The target is the hydrogenase maturation factor HypA from an archaeon, a protein that helps deliver nickel to hydrogenase enzymes. No laboratory binding data stand behind this text: the structures and all the effects described here are computed predictions.

The target's site poses a mixed chemical problem. Its centre is a strand running from Cys133 to Met142, whose backbone can pair with a strand from a binder. Along it, the greasy side chains of Ile138, Leu140 and Met142 alternate with the polar or charged Ser137, Lys139 and Val141's neighbours. Beside the strand lies a helix that offers greasy Met25 and Ile29, but also negatively charged Glu36 and the ring of His40. A loop carrying Pro146 and Tyr149 closes one end. A binder must therefore satisfy backbone, grease and charge at once.

Target sequence: MHWDYNPKLTQTSSGASQEMHEFSMTTQIVENVLREAEKHNAKKVTEVHLVIGKLTFLGIEQVRFSYNILIEDTIMDGSKLYIEEKNGVVKCSSCGYEGDFMYEDNPIYHIPIPTLRCPKCGGVVNIVEGRECTIKSIKLVMQEGPKQYE

The starting binder is a 91-residue miniprotein. In its model, a strand from Glu79 to His85 lay along the target strand, and the chain continued through Leu86 to a tail ending in Leu90 and Gln91. Glu79 formed a salt bridge with the target's Lys43, and Arg88 formed one with Glu36. Leu82 and Phe84 covered greasy parts of the site, while Leu30 and Leu31 on a binder helix met the target's loop. This design was the first baseline; each round was compared with the best design so far.

Starting binder sequence: NLRRDGELYNYILKAKGKYYLLTEEQFALLLQGNIDEFLDKVKPIEITEEEAEEYRKEWKEEYGEPIDFPEYSINEKGEMVLEFHLERKLQ

The two are predicted to dock like this:
């Protein structure tokens, strides 16, 4: 077993930024994958498949950047990261709308801001999908298995 | 879990484009030899991709997350690859 504790996984800072959010979530992903690989006495991780909901507001490229840093000197080094983005879905209990959520422009910053209002009737909606950050699948090469014989 | 002829099958192996069900004993034998010798001598039960998908669904229903789905394959280098089809939520 050669995936040792990675010091990059324990580094923290008090700064609150979007990059810290992606780094923290990606750290959890890498820790979970390494834990699963250890359970199976794996030699190497070759693939990690994620589903990331758009309502997490995680920047995909920042997740990918963090991943590449965090996997160095681990059995995940060189692995491929596949990310499937999942659309947000809201449901209005008042009129039965089920679909995309609304954005509002912030008049000062001109950036979209999600709202919890039904685009059909203006009522309050519940988020049904889009807040997930999920490890969908992992592919491991095992330490032991059939190898070259004669 | 999948049962056939009173046996309990806990592993799926994908090798050379085909799927097989393995018992614990057969999985242990797989680890001791090469894939060609294993398939020739042990002759594990072959299943379809559709049957493998049904097994994956039943496994998830019975054990829930975050239970590993025990599916193995042999890559081009002859190495054993374990593929997890799990949905582990992180929040």
């Amino acid at each position: 077993m050669h995936w040792d504790y990675n010091p990059k996984l324990t580094q923290t800072s008090s700064g609150a930024s979007q990059e810290m959010h992606e780094f923290s979530m990606t750290t959890q992903i890498v820790e979970n994958v390494l834990r699963e690989a250890e359970k199976h006495n794996a030699k190497k991780v070759t693939e990690v498949h994620l589903v990331i909901g758009k309502l997490t507001f995680l920047g995909i490229e920042q997740v990918r950047f963090s991943y590449n840093i965090l996997i160095e000197d681990t059995i995940m080094d060189g692995s491929k990261l596949y990310i499937e983005e999942k659309n947000g879905v809201v449901k209005c209990s008042s009129c039965g709308y089920e679909g995309d959520f609304m954005y509002e422009d912030n008049p000062i910053y001109h950036i979209p801001i999600p709202t919890l209002r039904c685009p059909k009737c203006g009522g309050v909606v519940n988020i049904v999908e889009g807040r997930e950050c999920t490890i969908k699948s992992i592919k491991l090469v095992m330490q032991e298995g059939p190898k070259q014989y004669e | 879990n999948l049962r056939r002829d009173g046996e309990l099958y806990n592993y799926i192996l994908k090798a050379k484009g085909k799927y097989y069900l393995l018992t614990e004993e057969q999985f242990a034998l797989l680890l001791q030899g090469n894939i060609d010798e294993f398939l020739d001598k042990v002759k594990p039960i072959e299943i379809t991709e559709e049957e493998a998908e049904e097994y994956r669904k039943e496994w998830k229903e019975e054990y829930g997350e975050p239970i590993d789905f025990p599916e193995y394959s042999i890559n081009e280098k002859g190495e054993m690859v374990l593929e997890f089809h799990l949905e582990r939520k992180l929040q």

# Round 1: I35M and E87S

When I35M and E87S were introduced together into the baseline, binding to the target was predicted to weaken. The baseline was kept. Ile35, on a binder helix, had only brushed the target's Pro146. Glu87, in the last strand, had sat lightly against Thr134, Ile135 and Lys136. The model could not place the variant reliably, so its new contacts are unknown. Serine is smaller than glutamate and carries no charge, which may have mattered beside Lys136, but the pair cannot be separated.

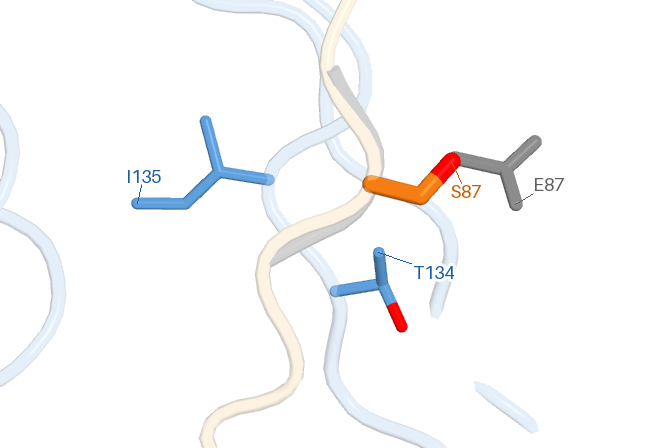
Close-up of E87S, with the old side chain in gray, the new one in orange and the target's Thr134 and Ile135 in blue. Each close-up shows one of several predicted models, with close polar atoms joined by dashes; a bond that most other predictions lack is treated as absent in the text.

# Round 2: E83Y and L90D

Together, E83Y and L90D likely disfavored complex formation, and neither was carried forward. Glu83, in the binder's pairing strand, had rested against the target's Lys139. Leu90, in the tail, had nestled among Met25, Ile29 and Ile135, while its backbone hydrogen-bonded with Cys133. No dependable pose was obtained for the double variant. A plausible reason is that aspartate put a negative charge where leucine had filled a greasy pocket, though this round alone could not rule out a cost from tyrosine.

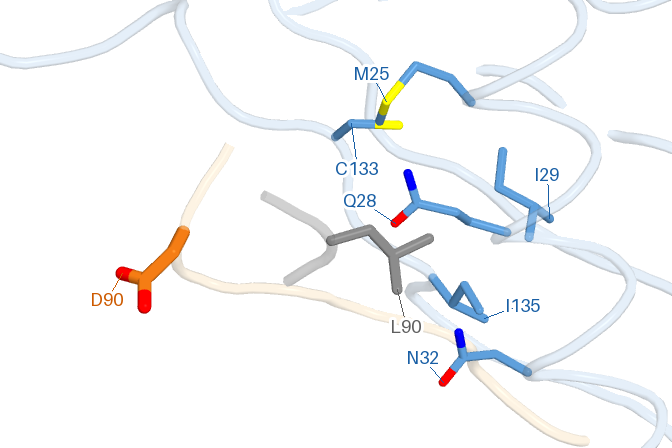
Close-up of L90D laid onto the earlier design's pose, with the target's Met25, Gln28, Ile29, Asn32, Cys133 and Ile135.

# Round 3: E79V and E83K

The variant carrying E79V and E83K was predicted to bind the target much less tightly than the baseline, which stayed in place. Glu79, at the start of the pairing strand, had made a salt bridge with the target's Lys43 and touched Val141. Glu83 had lain against Lys139. The modelled pose of the variant was too uncertain to read. Both changes removed a negative charge facing a target lysine, and the second put a positive charge there instead, so lost attraction is a likely cause. How the damage was shared between them remains open.

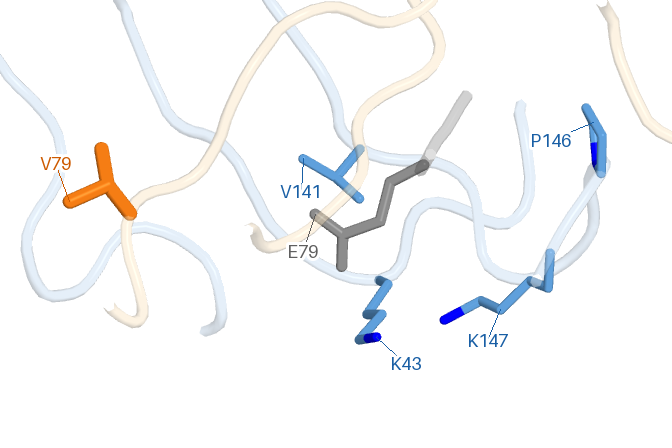
Close-up of E79V laid onto the earlier design's pose, with the target's Lys43, Val141, Pro146 and Lys147.

# Round 4: L30Y

With L30Y, binding was predicted to deteriorate against the baseline, so leucine stayed. Leu30, on the binder's first helix, had packed against the target's Pro146. The tyrosine could not be positioned with confidence. It is larger than leucine and brings a polar hydroxyl group, so it may have fitted poorly against the loop, but the model does not show this directly.

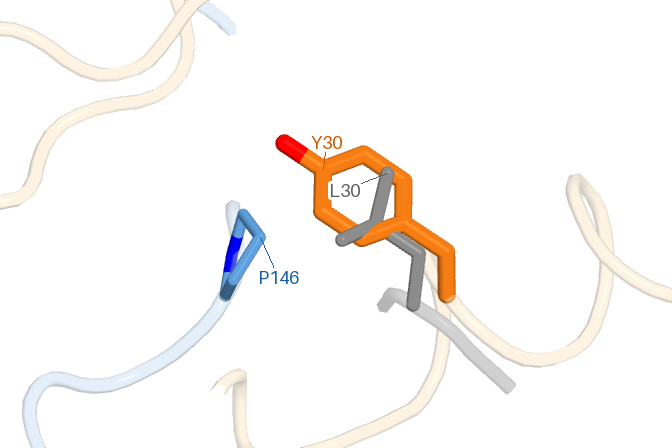
Close-up of L30Y, with the target's Pro146.

# Round 5: E83Y

Following E83Y alone, the binder–target complex showed essentially unchanged predicted binding, and the baseline kept its glutamate. Glu83 had rested against the target's Lys139. Tyr83 kept that contact and added packing and a hydrogen bond to Ser137, while the binder's Asn34 gained a hydrogen bond to Tyr149. These extra contacts brought no predicted gain. Tyrosine gave up glutamate's negative charge near a lysine, which may have offset them. The result also sheds light on round 2: since E83Y was harmless by itself, L90D was probably the costly half of that pair.

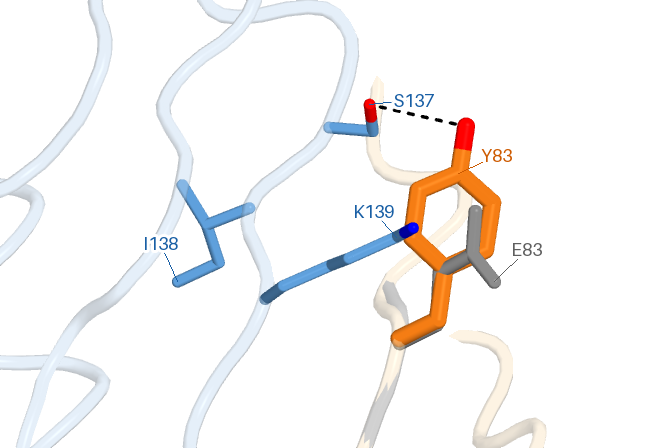
Close-up of E83Y, with the target's Ser137, Ile138 and Lys139.

# Round 6: D68Q and Y72F

When D68Q and Y72F were introduced into the baseline, predicted binding was left about where it was, and neither was adopted. Asp68, in a neighbouring binder strand, had been near the target's Glu36, a pairing of like charges. Gln68 is neutral and made no lasting contact with the target. Tyr72 had none before, and Phe72 had none after. Removing the repulsion might have been expected to help; perhaps it was too weak to count, or the two changes offset each other.

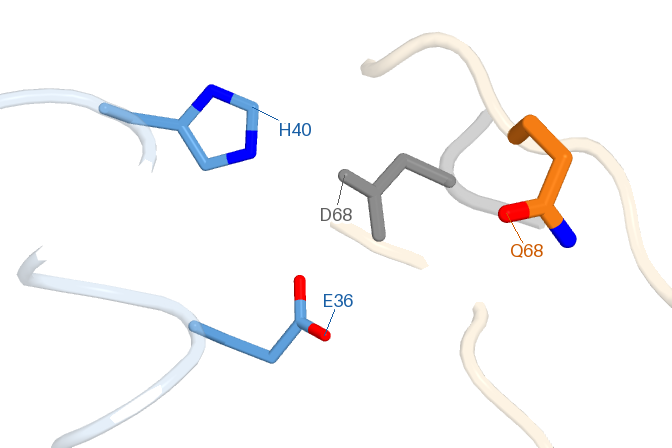
Close-up of D68Q, with the target's Glu36 and His40.

# Round 7: I67V and M80V

I67V and M80V together likely favored complex formation, and both were carried into a new baseline. Residue 67, in a loop, had no lasting contact with the target before or after. Met80, in the pairing strand, had touched Met142, Gly145 and Pro146. Val80 kept only Met142 by its side chain, and its backbone hydrogen bond with that residue persisted. Elsewhere, the backbone of Leu31 gained a hydrogen bond with Gly145 and His85 gained packing on Ser137, while Ile74, Leu82 and Phe84 each lost a contact. This mixed balance does not explain the gain, nor can it be assigned to either valine.

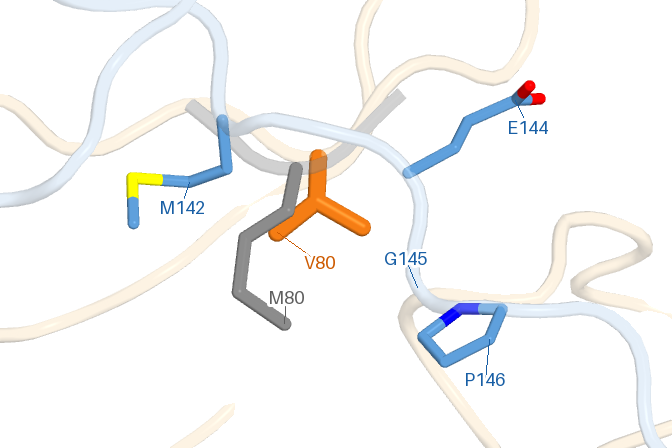
Close-up of M80V, with the target's Met142, Glu144, Gly145 and Pro146.

# Round 8: L30F and K89E

The variant with L30F and K89E was predicted to bind the target far less tightly than the new baseline, which was retained. In that baseline, Leu30 no longer held a steady contact with the target, and Lys89, in the last strand, only grazed Cys133 and Thr134. The variant's pose was not reliable enough to describe. K89E reversed a charge at the edge of the interface, which may have contributed, but the old contacts were too slight to account for so large a predicted loss.

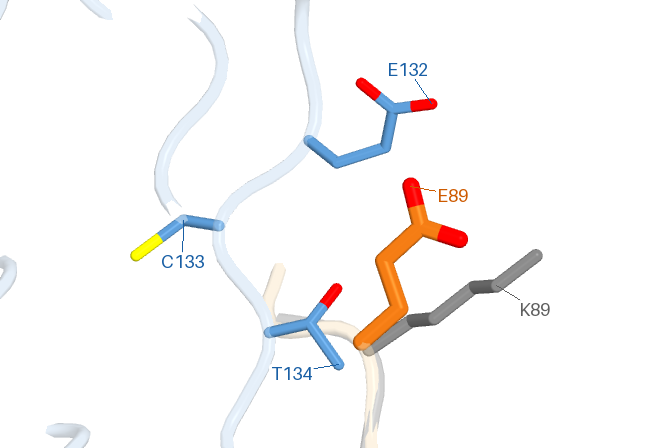
Close-up of K89E, with the target's Glu132, Cys133 and Thr134.

# Round 9: F84N and L90M

With F84N and L90M, binding was predicted to deteriorate severely, and the baseline was unchanged. Phe84, in the pairing strand, had covered Glu36, His40 and Ile138, with a backbone hydrogen bond to Ile138. Leu90 had packed among Met25, Gln28, Ile29 and Ile135. Again, no trustworthy pose emerged. Asparagine is polar and smaller than phenylalanine, a poor match for a largely greasy patch, whereas methionine is still greasy. That makes F84N the likelier cause, though the round does not prove it.

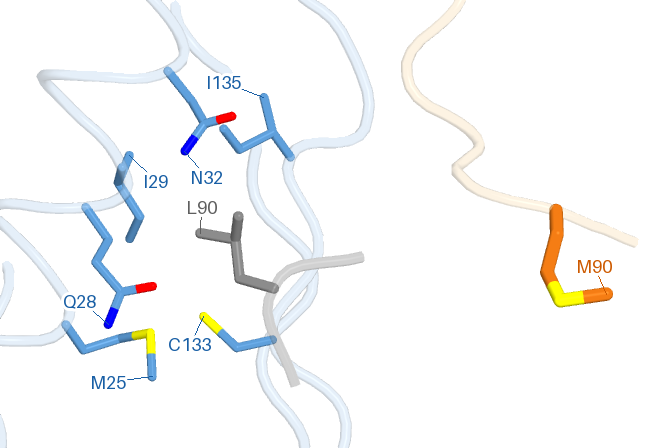
Close-up of L90M laid onto the earlier design's pose, with the target's Met25, Gln28, Ile29, Asn32, Cys133 and Ile135.

# Round 10: E83P

Following E83P, the complex showed badly impaired predicted binding, and glutamate remained. Glu83 had packed against the target's Lys139 from the middle of the pairing strand. The proline variant had no pose worth interpreting. Proline lacks the backbone N–H found in other residues and is generally a poor fit within a strand, so it probably disturbed the strand itself.

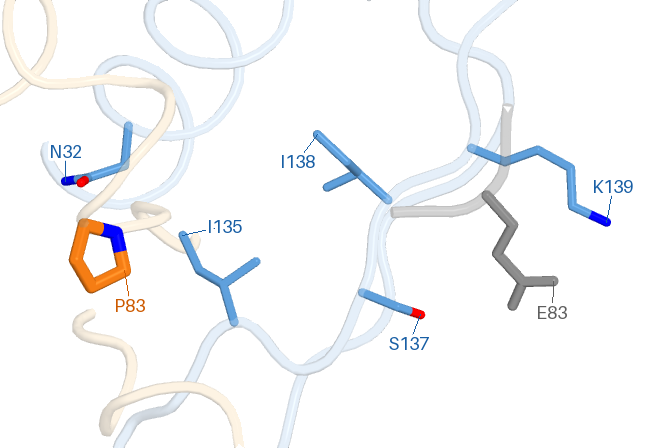
Close-up of E83P laid onto the earlier design's pose, with the target's Asn32, Ile135, Ser137, Ile138 and Lys139.

# Round 11: P70V

When P70V was introduced into the baseline, binding to the target was predicted to improve by a large margin, and the change was carried forward. Residue 70, in a binder strand away from the interface, held no steady contact with the target as proline or as valine. Elsewhere, Leu82 gained packing on Met142, and Glu83 gained packing and a hydrogen bond to Ser137. In exchange, Leu31 lost its backbone hydrogen bond with Gly145, Tyr72 its contact with Met142, and Leu82 its contact with His40. The benefit was probably indirect: valine suits a strand better than proline and may have steadied the binder's own fold.

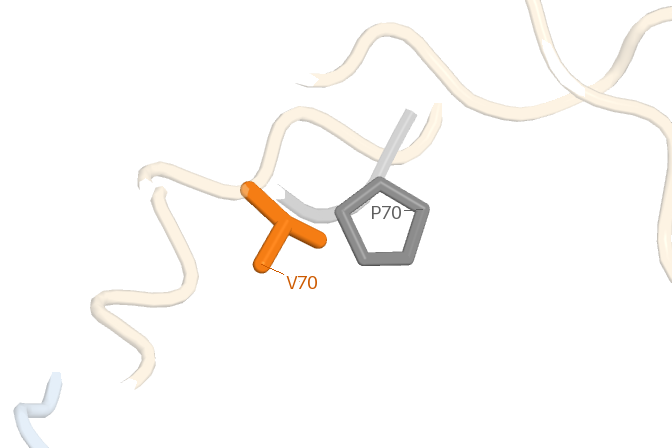
Close-up of P70V, where no target residue lies close enough to be drawn.

# Round 12: L86V and E87K

L86V and E87K together likely disfavored complex formation, and the baseline stood. Leu86, just after the pairing strand, had packed on Glu36 and Ile138. Val86 touched Ile135 instead, though its backbone hydrogen bond with Lys136 survived. Residue 87 kept its backbone hydrogen bonds with Ile135 and Lys136. The shorter valine may have covered the site less well, but the reversed charge at position 87 could also have contributed.

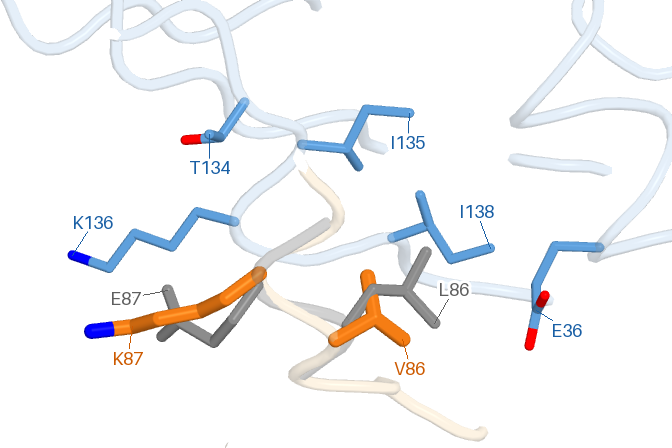
Close-up of L86V and E87K, with the target's Glu36, Thr134, Ile135, Lys136 and Ile138.

# Round 13: E87D

The E87D variant was predicted to bind the target about as tightly as the baseline, which kept its glutamate. Asp87 made the same backbone hydrogen bonds with Ile135 and Lys136 as Glu87 had. Aspartate is one carbon shorter but keeps the negative charge, which fits with the absence of any clear effect.

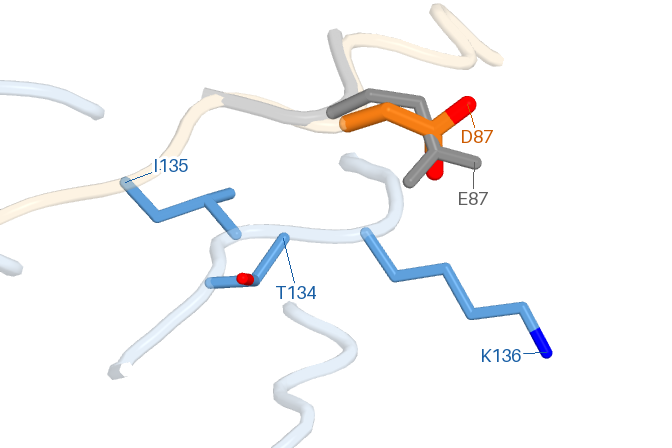
Close-up of E87D, with the target's Thr134, Ile135 and Lys136.

# Round 14: F84L

With F84L, predicted binding held steady, and phenylalanine stayed in the baseline. Phe84 had packed on His40 and Leu140. Leu84 met both, along with Glu36 and Ile138, and the backbone hydrogen bond with Ile138 was kept. The binder's Val81, however, lost its contact with Lys139. Leucine is also greasy, so it appears able to do the same job here without an aromatic ring.

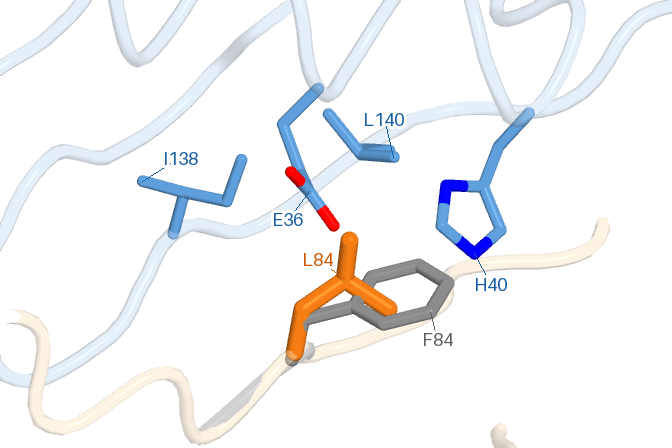
Close-up of F84L, with the target's Glu36, His40, Ile138 and Leu140.

# Round 15: F27R and F84I

Following F27R and F84I, the complex showed severely impaired predicted binding, and neither change was kept. Phe27, on the binder's first helix, had packed against the target's His40; Arg27 scarcely reached it. Ile84 held His40 and Leu140, added Ile138, and kept its backbone hydrogen bond. His85 lost its contact with Ser137. Swapping a greasy ring for a charged chain at position 27 is the more likely source of the loss, but F84I was not tested alone.

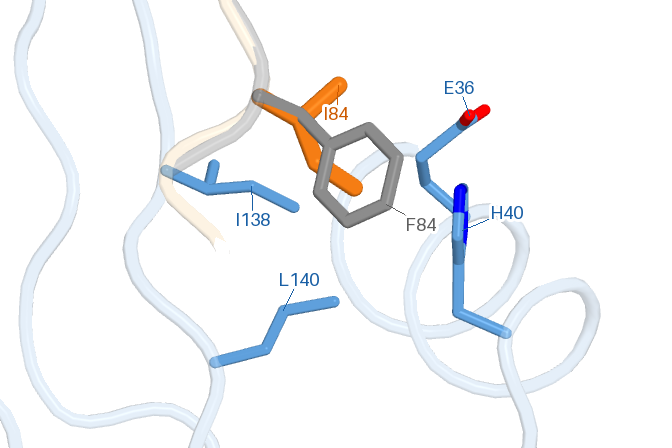
Close-up of F84I, with the target's Glu36, His40, Ile138 and Leu140.

# Round 16: E83V

When E83V was introduced into the baseline, predicted binding was essentially unchanged, and glutamate was retained. Glu83 had packed on Ser137 and Lys139 and hydrogen-bonded to Ser137. Val83 kept only the Lys139 contact, and His85 lost its packing on Ser137. The hydrogen bond to Ser137 therefore seems to have added little to the predicted affinity.

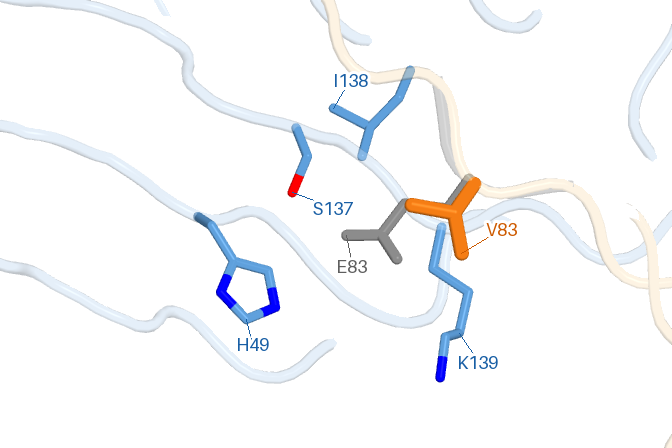
Close-up of E83V, with the target's His49, Ser137, Ile138 and Lys139.

# The final design

The best design overall was the baseline set in round 11. It differs from the start by I67V, M80V and P70V, and is predicted to bind much more tightly. Its modelled interface is confident.

Final binder sequence: NLRRDGELYNYILKAKGKYYLLTEEQFALLLQGNIDEFLDKVKPIEITEEEAEEYRKEWKEEYGEPVDFVEYSINEKGEVVLEFHLERKLQ

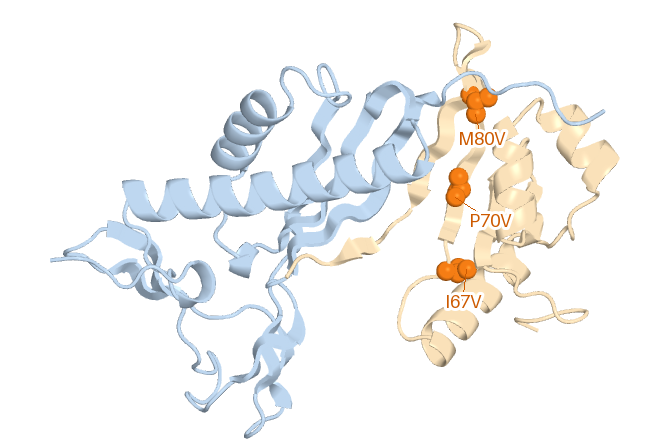
The whole final complex, with the target in pale blue, the binder in pale orange and the side chains that differ from the start as orange spheres.

# What this target wants from a binder

The predictions favor a binder strand that pairs with the target strand through its backbone. In the final model, residues 80, 82, 84, 86, 87, 88 and 90 all make such hydrogen bonds, so the strand's shape matters as much as its side chains. Proline was heavily penalized at position 83, and replacing it at position 70, away from the target, came with a large predicted gain.

Greasy side chains suit positions 84 and 90. Phenylalanine and leucine performed alike at 84, while asparagine there was part of a pair that failed badly. At 90, leucine fills the pocket formed by Met25, Ile29 and Ile135, and aspartate is best avoided. Phenylalanine at 27 and leucine at 86 also look worth keeping, although their replacements were tested only alongside other changes. At 30, tyrosine was predicted to be worse than leucine.

Charge should complement the target. Glu79 faces Lys43 and Arg88 faces Glu36; Arg88 was never varied, and Glu79 was changed only together with Glu83, so their individual worth is inferred from their contacts. Position 83 is tolerant, accepting glutamate, tyrosine or valine, but lysine near Lys139 is a doubtful choice. At 87, either acid serves equally well.

Finally, extra contacts are not a reliable guide by themselves: tyrosine at 83 gained some without any predicted benefit, while the largest improvement came from a residue that never touched the target.